# Side chain swaps in a minibinder for a DUF86 protein

The starting design is a helical, 73-residue minibinder that rests its second and third helices against a DUF86 domain-containing protein from Bacillaceae. Every gain or loss in binding described here is a prediction, and the structures too are computed rather than measured.

Target sequence: MLYPLDEKKVEEVLQFIEGHVPTLLQMAEAGAAPMEQDVVHRLAVERLIQLLTEAMTDVCALIIDGLMLRDPGSYQDLVEIVTQEGAFPAEYGERLKELVAFRTRLMREYLSVTVPELSDTLRLAGELLPSFTGYVRKFLADELFKENF

Starting binder: MSPESERIYRMLIGGLREDLAAAPTPEAADMALYNFLAHVKAKRYPHELARPLRKEGRRLHHLRLQELERAAQ

Predicted structure:
């Protein structure tokens, strides 16, 4: 194909997400107490949420460029455009945008982020991100006429 | 879709069908699809027109690649 879906990069980022889902789920199951008791654990939770949210939006950006969709106006718009194209159910796409909003809070308002907020967001990420890569793989297989992606 | 959008759809898809039929190689078929998709993006057609155009365009291109593959065997 002459135009620019970077399938190798998409696969690399999807594998990164998939490889960290077990850790994400373990942290979500452990709850708030380890974050309150161990600053190193709390920082690891923050970093993982940041990395996986960035990876998720990077996949969305690669899809937008590769399928020649409209230009995004914001990080949340990266998710919206891909959702509108049919990659995700609308409700799932709305919840992914909540995760994107929290990443912005971690980056800009880190002095005010609390353990209860982190715990709630960790739970949200654990509910959404295990399914994310499957949605993307099915969508790209369908859009590019492949048996699998 | 409005009647005007349906007319645009038929015209653009018709043009792509012709360009794909005239494409003697996978590379020429790829170029036909690229030019079509680039046009659709540049015109900023509304989603309800742009998405069907992209999907049908990719479907037609896929079919043409299959035809070219069979002809080469």
């Amino acid at each position: 194909m002459l135009y620019p879906l970077d399938e190798k990069k998409v696969e690399e980022v999807l594998q990164f997400i998939e490889g960290h889902v077990p850790t994400l789920l373990q942290m979500a199951e452990a709850g708030a107490a380890p974050m309150e008791q161990d600053v190193v654990h709390r920082l690891a939770v923050e970093r993982l949420i940041q990395l996986l949210t960035e990876a998720m939006t990077d996949v969305c950006a690669l899809i937008i460029d590769g399928l020649m969709l409209r230009d995004p106006g914001s990080y949340q718009d990266l998710v919206e455009i891909v959702t509108q194209e049919g990659a995700f159910p609308a409700e799932y796409g709305e919840r992914l945008k909540e995760l994107v909003a929290f990443r912005t809070r971690l980056m800009r308002e880190y002095l005010s982020v609390t353990v209860p907020e982190l715990s709630d967001t960790l739970r949200l990420a654990g509910e959404l991100l295990p399914s994310f890569t499957g949605y993307v793989r099915k969508f790209l297989a369908d859009e590019l006429f492949k048996e699998n992606f | 879709m409005s009647p005007e959008s349906e007319r645009i759809y038929r015209m653009l898809i018709g043009g792509l069908r012709e360009d794909l039929a005239a494409a003697p190689t996978p590379e020429a078929a790829d170029m036909a699809l690229y030019n079509f998709l680039a046009h659709v993006k540049a015109k900023r057609y509304p989603h309800e027109l742009a998405r069907p155009l992209r999907k049908e365009g990719r479907r037609l291109h896929h079919l043409r690649l299959q035809e070219l593959e069979r002809a080469a065997q």

On the binder's second helix, Asp30 lies against target Leu2, Tyr34 against target Leu2, Tyr3 and Met68, and Leu37 against that same methionine. Lys41 forms a salt bridge with target Asp71.

On the third helix, His47 and Arg51 rest on target Gln84 and Glu85 respectively, hydrogen bonding to their backbones. Arg54 lies against target Leu69 and pairs with target Glu85, Lys55 pairs with target Glu143, and Arg59 and His62 meet target Phe145.

Each step applies swaps to the binder and compares the result with the baseline, the best design so far.

Step 1. His47Trp + Arg59Lys changes two residues on the third helix: the histidine bonded to the backbone of target Gln84 and the arginine lying on target Phe145. The pair is predicted to diminish binding and is dropped. Both new side chains still touch those partners, but the hydrogen bond is gone, as is binder Asp30's contact with target Leu2. The missing bond is a plausible cause, though either swap could contribute.

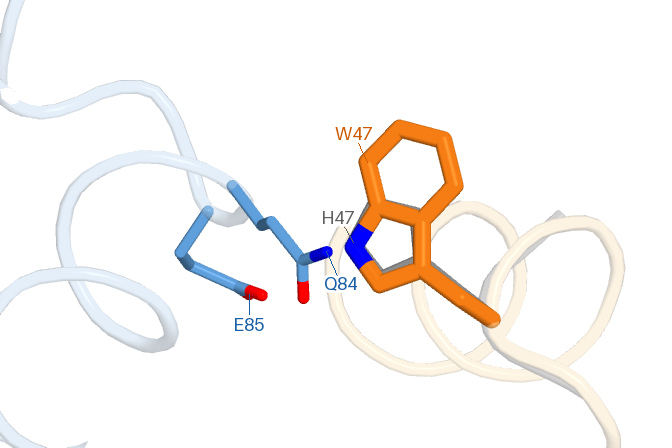
His47Trp beside target Gln84 and Glu85, with the old side chain in gray, the new one in orange and the target's residues in blue. Each close-up shows one of several predicted models, with close polar atoms joined by dashes; the discussion ignores those that don't recur across predictions.

Step 2. Met31Gln + Lys43Ala replaces two second-helix residues, neither in steady contact with the target. The modelled interaction gets stronger, and this becomes the baseline. The new residues make no lasting contact either, so the interface offers no explanation. Alanine favors helices and glutamine suits exposed positions, which might help the binder's own fold.

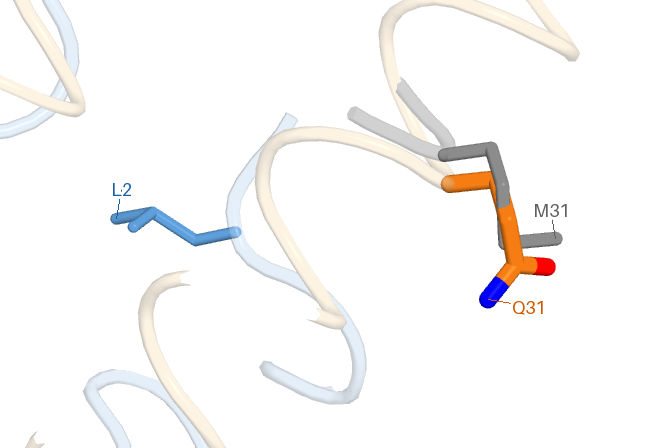
Met31Gln, shown with target Leu2.

Step 3. Arg58Gly + Arg59Lys alters neighbors on the third helix. In the baseline, Arg58 forms a salt bridge with target Glu143, while Arg59 rests on target Phe145. The variant is a much poorer predicted binder and is discarded. Lys59 stays on the phenylalanine, but Gly58 only grazes it and cannot replace the salt bridge. Glycine also tends to loosen helices, making it the likelier culprit, although the swaps are not separated.

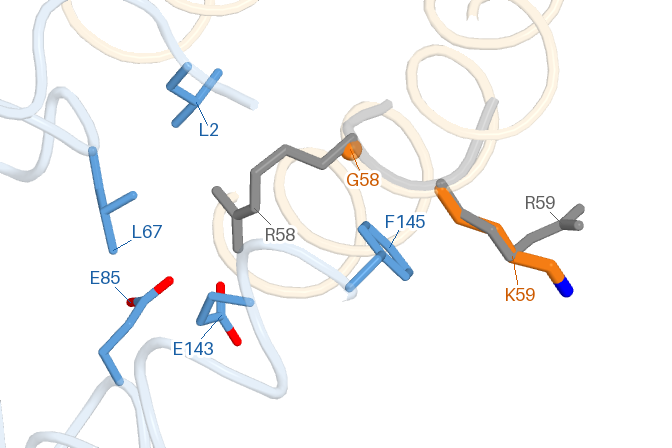
Arg58Gly + Arg59Lys, with target Leu2, Leu67, Glu85, Glu143 and Phe145.

Step 4. His47Ser shortens the residue that lies against target Gln84 and bonds to its backbone. This is predicted to be highly damaging, so histidine stays. Serine holds no steady contact with the target. It can form hydrogen bonds, but is probably too short to do so here. Together with step 1, this suggests that the position needs both reach and a well-placed polar atom.

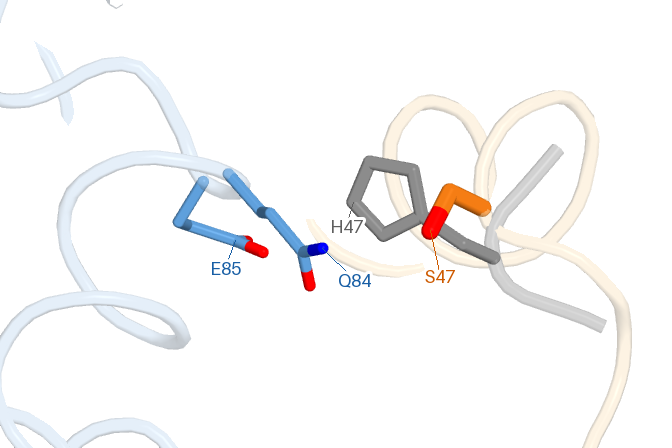
His47Ser near target Gln84 and Glu85.

Step 5. His61Tyr enlarges a third-helix residue that has no regular partner on the target. The modelled interaction gets far weaker, and the baseline stands. Tyrosine just brushes target Leu2, and binder Arg51 gains a salt bridge with target Glu143. These contacts do not explain the loss, though the larger ring may fit poorly at the edge of the interface.

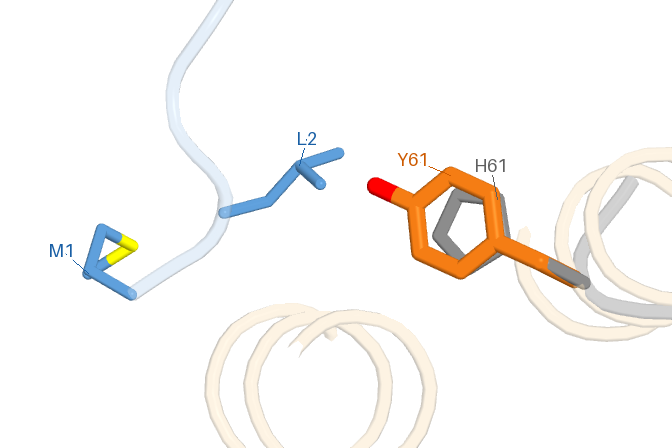
His61Tyr, shown with target Met1 and Leu2.

Step 6. Met11Glu puts a negative charge on the first helix, where methionine makes no steady target contact. The swap is predicted to boost binding and joins Gln31 and Ala43 in the baseline. Glutamate also stays clear of the target, so any benefit is presumably indirect. It may suit the binder's arginine-rich surface better than a greasy side chain does.

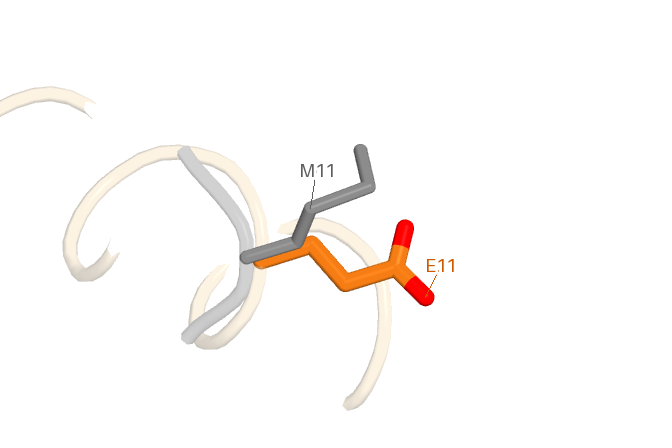
Met11Glu, with no target residue close enough to draw.

Step 7. Asp30Phe + His62Tyr brings aromatic residues to both contact helices. Asp30 now only skims target Met1, and His62 sits on target Phe145. The combination is predicted to be deleterious and is not kept. Phe30 settles against target Met1 and Tyr3, while Tyr62 reaches target Phe149 as well as Phe145. Elsewhere, binder Arg51 pairs with target Glu143, and binder Lys41 loses its baseline contact with target Leu69. The added ring contacts may come at the expense of fit elsewhere.

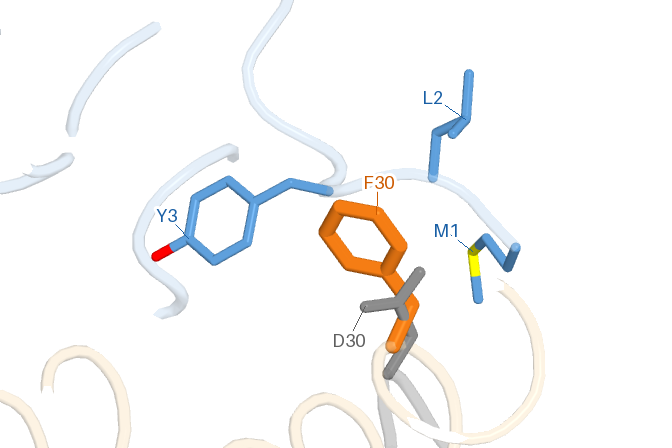
Asp30Phe beside target Met1, Leu2 and Tyr3.

Step 8. Arg54Lys + His62Trp changes the arginine that lies on target Leu69 and pairs with target Glu85, along with the histidine on target Phe145. Together they are predicted to diminish binding sharply, and both are set aside. Trp62 keeps its partner, while Lys54 keeps the leucine but loses the salt bridge. Binder Arg51 now pairs with target Glu85 and Glu143, and binder Arg58 touches target Leu67. The charged network has rearranged, perhaps unfavorably, but this step cannot assign the cost to one swap.

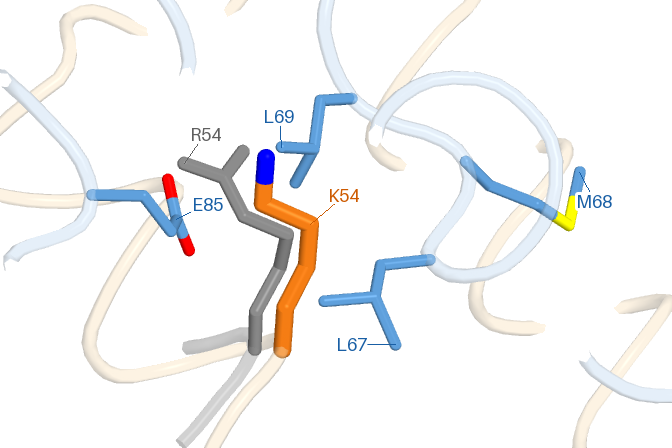
Arg54Lys among target Leu67, Met68, Leu69 and Glu85.

Step 9. Arg51Lys + Arg58Trp replaces the arginines that engage the backbone of target Glu85 and the charge of target Glu143, respectively. The result is a far poorer predicted binder, leaving the baseline unchanged. Lys51 retains the arginine's contacts and adds salt bridges to both glutamates. Trp58 lies against target Pro4, Leu67 and Leu144 instead of Glu143. The whole binder shifts, and its His47 no longer rests on target Gln84, possibly because the bulky ring needs room.

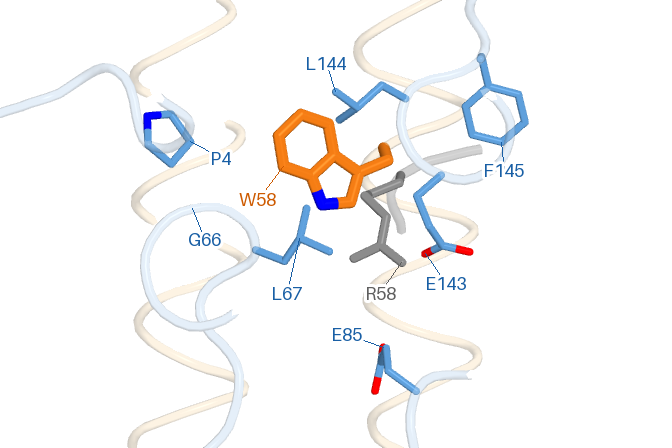
Arg58Trp, with target Pro4, Leu67, Glu85, Glu143, Leu144 and Phe145.

Step 10. Arg54Lys comes alone this time, keeping a positive charge on the residue that meets target Leu69 and Glu85. It is predicted to be strongly deleterious and is rejected. Lysine holds both contacts here, including the salt bridge. Around it, binder Arg51 pairs with target Glu85 and Glu143, binder Asp30 touches target Leu2, and binder Lys41 leaves target Leu69. Charge alone seems insufficient, and arginine's length and flat guanidinium tip may set the local geometry. This swap could also account for step 8.

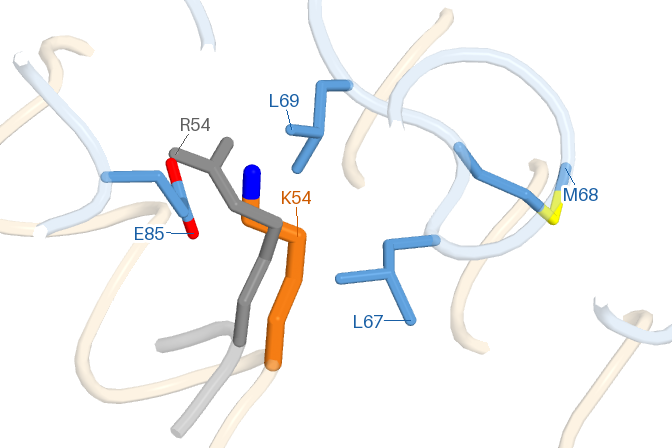
Arg54Lys, shown with target Leu67, Met68, Leu69 and Glu85.

Step 11. Arg58Val trades the residue paired with target Glu143 for a short, branched hydrophobic one. The modelled interaction gets much weaker, so arginine remains. Valine contacts target Tyr3 and Phe145, binder Arg54 picks up target Leu67 and Glu143, and binder Lys41 reaches target Met68. These contacts apparently cannot replace the original salt bridge, which glycine and tryptophan also gave up. Valine's low preference for helices may add to the cost.

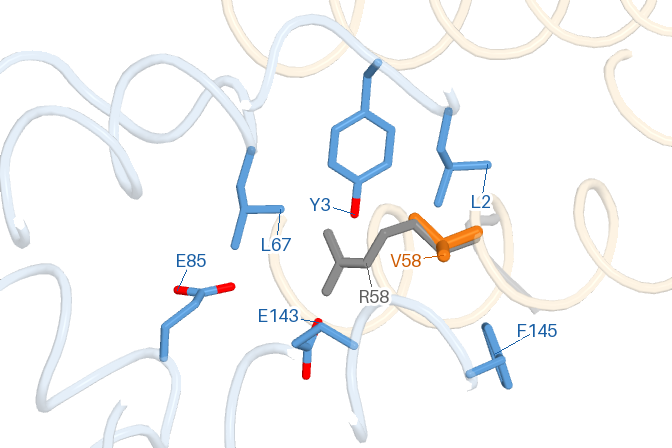
Arg58Val, with target Leu2, Tyr3, Leu67, Glu85, Glu143 and Phe145.

Step 12. Leu63Glu adds a charge on the third helix, at a position without steady target contact. The swap is predicted to be neutral and is not carried forward. Glutamate finds no partner on the target either. Both residues sit comfortably in helices, which may be why the exchange matters so little.

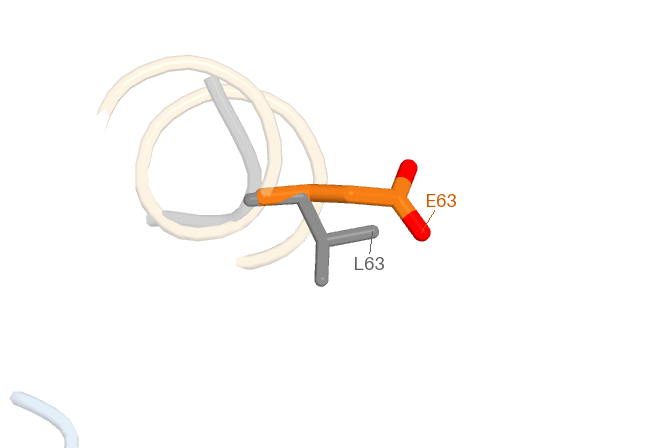
Leu63Glu, with no target residue within drawing range.

Step 13. Leu33Glu + Arg51Glu places acids on both contact helices. In the baseline, Leu33 lies against target Met1, and Arg51 bonds to the backbone of target Glu85. The pair is predicted to be very damaging and is dropped. Glu33 loses the methionine, Glu51 hardly reaches Glu85, and binder Lys41 comes off target Leu69. Lost hydrophobic contact, a lost hydrogen bond and repulsion between glutamates could all contribute.

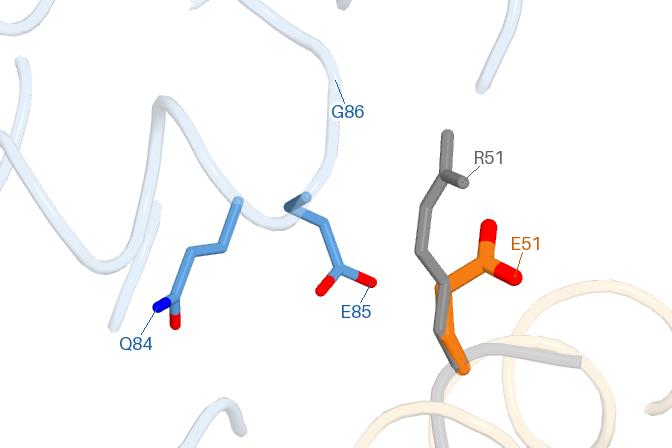
Arg51Glu near target Gln84, Glu85 and Gly86.

Step 14. Gln31Ala + His62Phe changes a residue with no steady target contact and the histidine on target Phe145. This is a poorer predicted binder, so the baseline holds. Ala31 remains out of contact and Phe62 still lies on Phe145, leaving no obvious cause. No other aromatic residue at position 62 has been part of a predicted gain, but each came with a second swap.

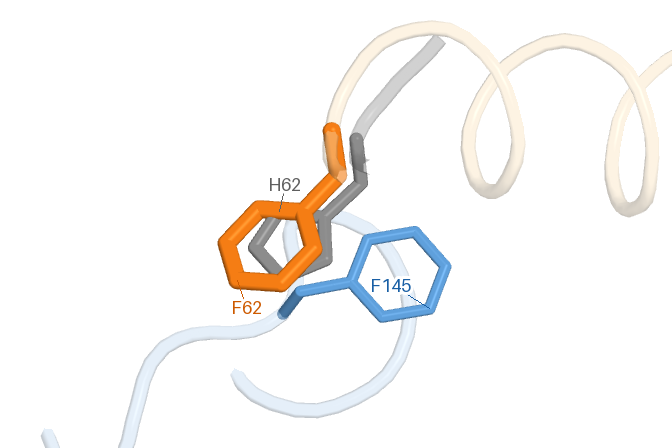
His62Phe beside target Phe145.

Step 15. Tyr34Lys replaces the second-helix ring that rests on target Met68. It is predicted to diminish binding greatly, and tyrosine is retained. Lysine makes only glancing contact with the methionine, although binder Asp30 regains target Leu2. Methionine sits well against aromatic rings, and a thin, charged chain probably cannot offer the same surface.

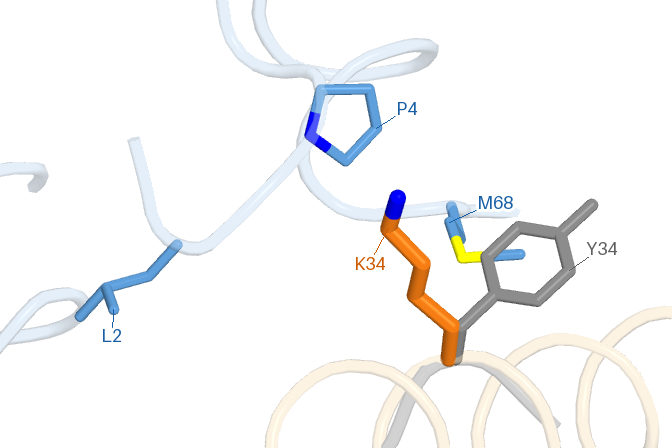
Tyr34Lys, with target Leu2, Pro4 and Met68.

Step 16. Arg54Met keeps a long side chain but removes the charge at the position touching target Leu69 and Glu85. The modelled interaction gets far weaker, and the swap is discarded. Methionine only brushes target Leu67, Met68 and Leu69, and binder His47 loses its bond to target Gln84. New contacts link binder Leu33, Arg51 and Arg58 to target Tyr3, Glu85 and the Leu67 backbone, respectively. As with lysine, the neighbors rearrange, suggesting that arginine's shape and charge together hold this region in place.

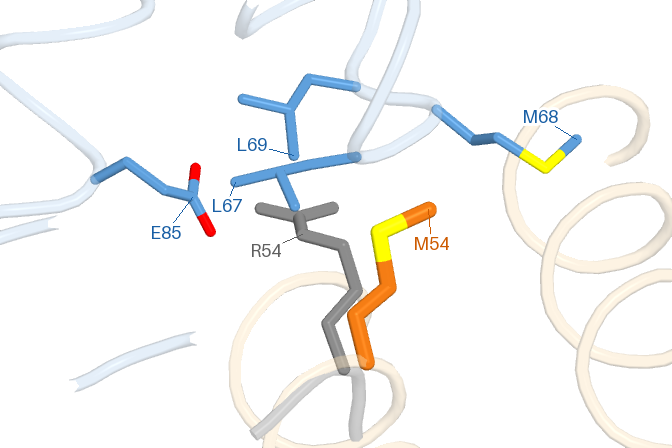
Arg54Met among target Leu67, Met68, Leu69 and Glu85.

Step 17. Leu33Tyr puts a ring on the second helix where leucine meets target Met1. This is predicted to be severely deleterious and is not adopted. Tyrosine makes no lasting target contact, while binder Tyr34 leaves target Met68 and binder Lys41 leaves target Leu69. The ring may disturb how the helix sits. Glutamate also lost Met1, so a compact hydrophobic residue seems to fit best.

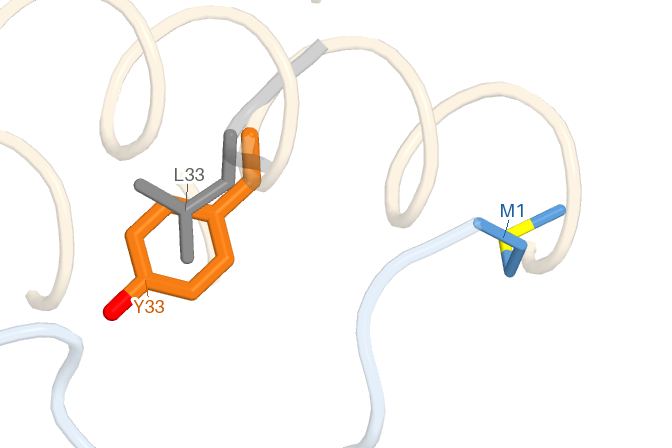
Leu33Tyr, shown with target Met1.

The best design overall is the baseline from step 6, carrying Met11Glu + Met31Gln + Lys43Ala. It is a far better predicted binder than the start, with a confidently modelled interface, although none of its swapped residues steadily touches the target.

Final binder: MSPESERIYRELIGGLREDLAAAPTPEAADQALYNFLAHVKAARYPHELARPLRKEGRRLHHLRLQELERAAQ

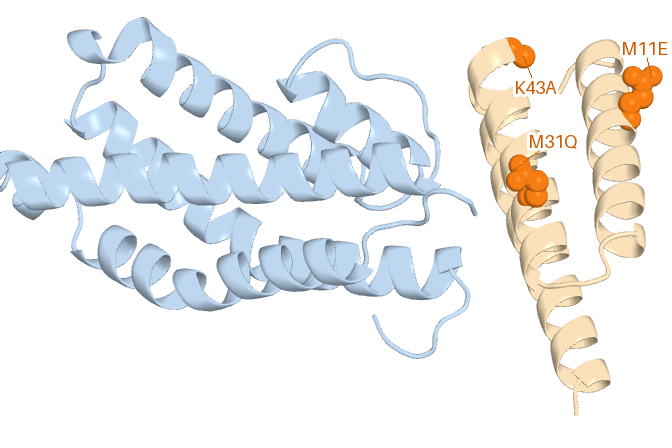
The final complex, with the target in pale blue, the binder in pale orange and the side chains that differ from the start as orange spheres.

For this target, the predictions favor a hydrophobic patch beside a row of positive charges. On the binder's second helix, that means leucine at 33 for target Met1, and an aromatic ring at 34 with leucine at 37 for target Met68. Lys41 meets target Leu69 and Asp71.

On the third helix, they favor His47 and Arg51 bonding to the backbone of target Gln84 and Glu85, Arg54 spanning target Leu69 and Glu85, and Arg58 pairing with target Glu143. Lys55 shares that glutamate, and Arg59 and His62 cover target Phe145. Support is clearest at 33, 34, 47, 54 and 58, where single swaps bring large predicted losses. Positions 51, 59 and 62 change only in pairs, and 37, 41 and 55 are untested.

The predictions argue against shortening His47, replacing Arg54 even with lysine, removing the charge at 58, putting lysine at 34 or tyrosine at 33 or 61, and probably against facing the target's glutamates with an acid. They favor keeping the contact residues and refining positions outside the interface.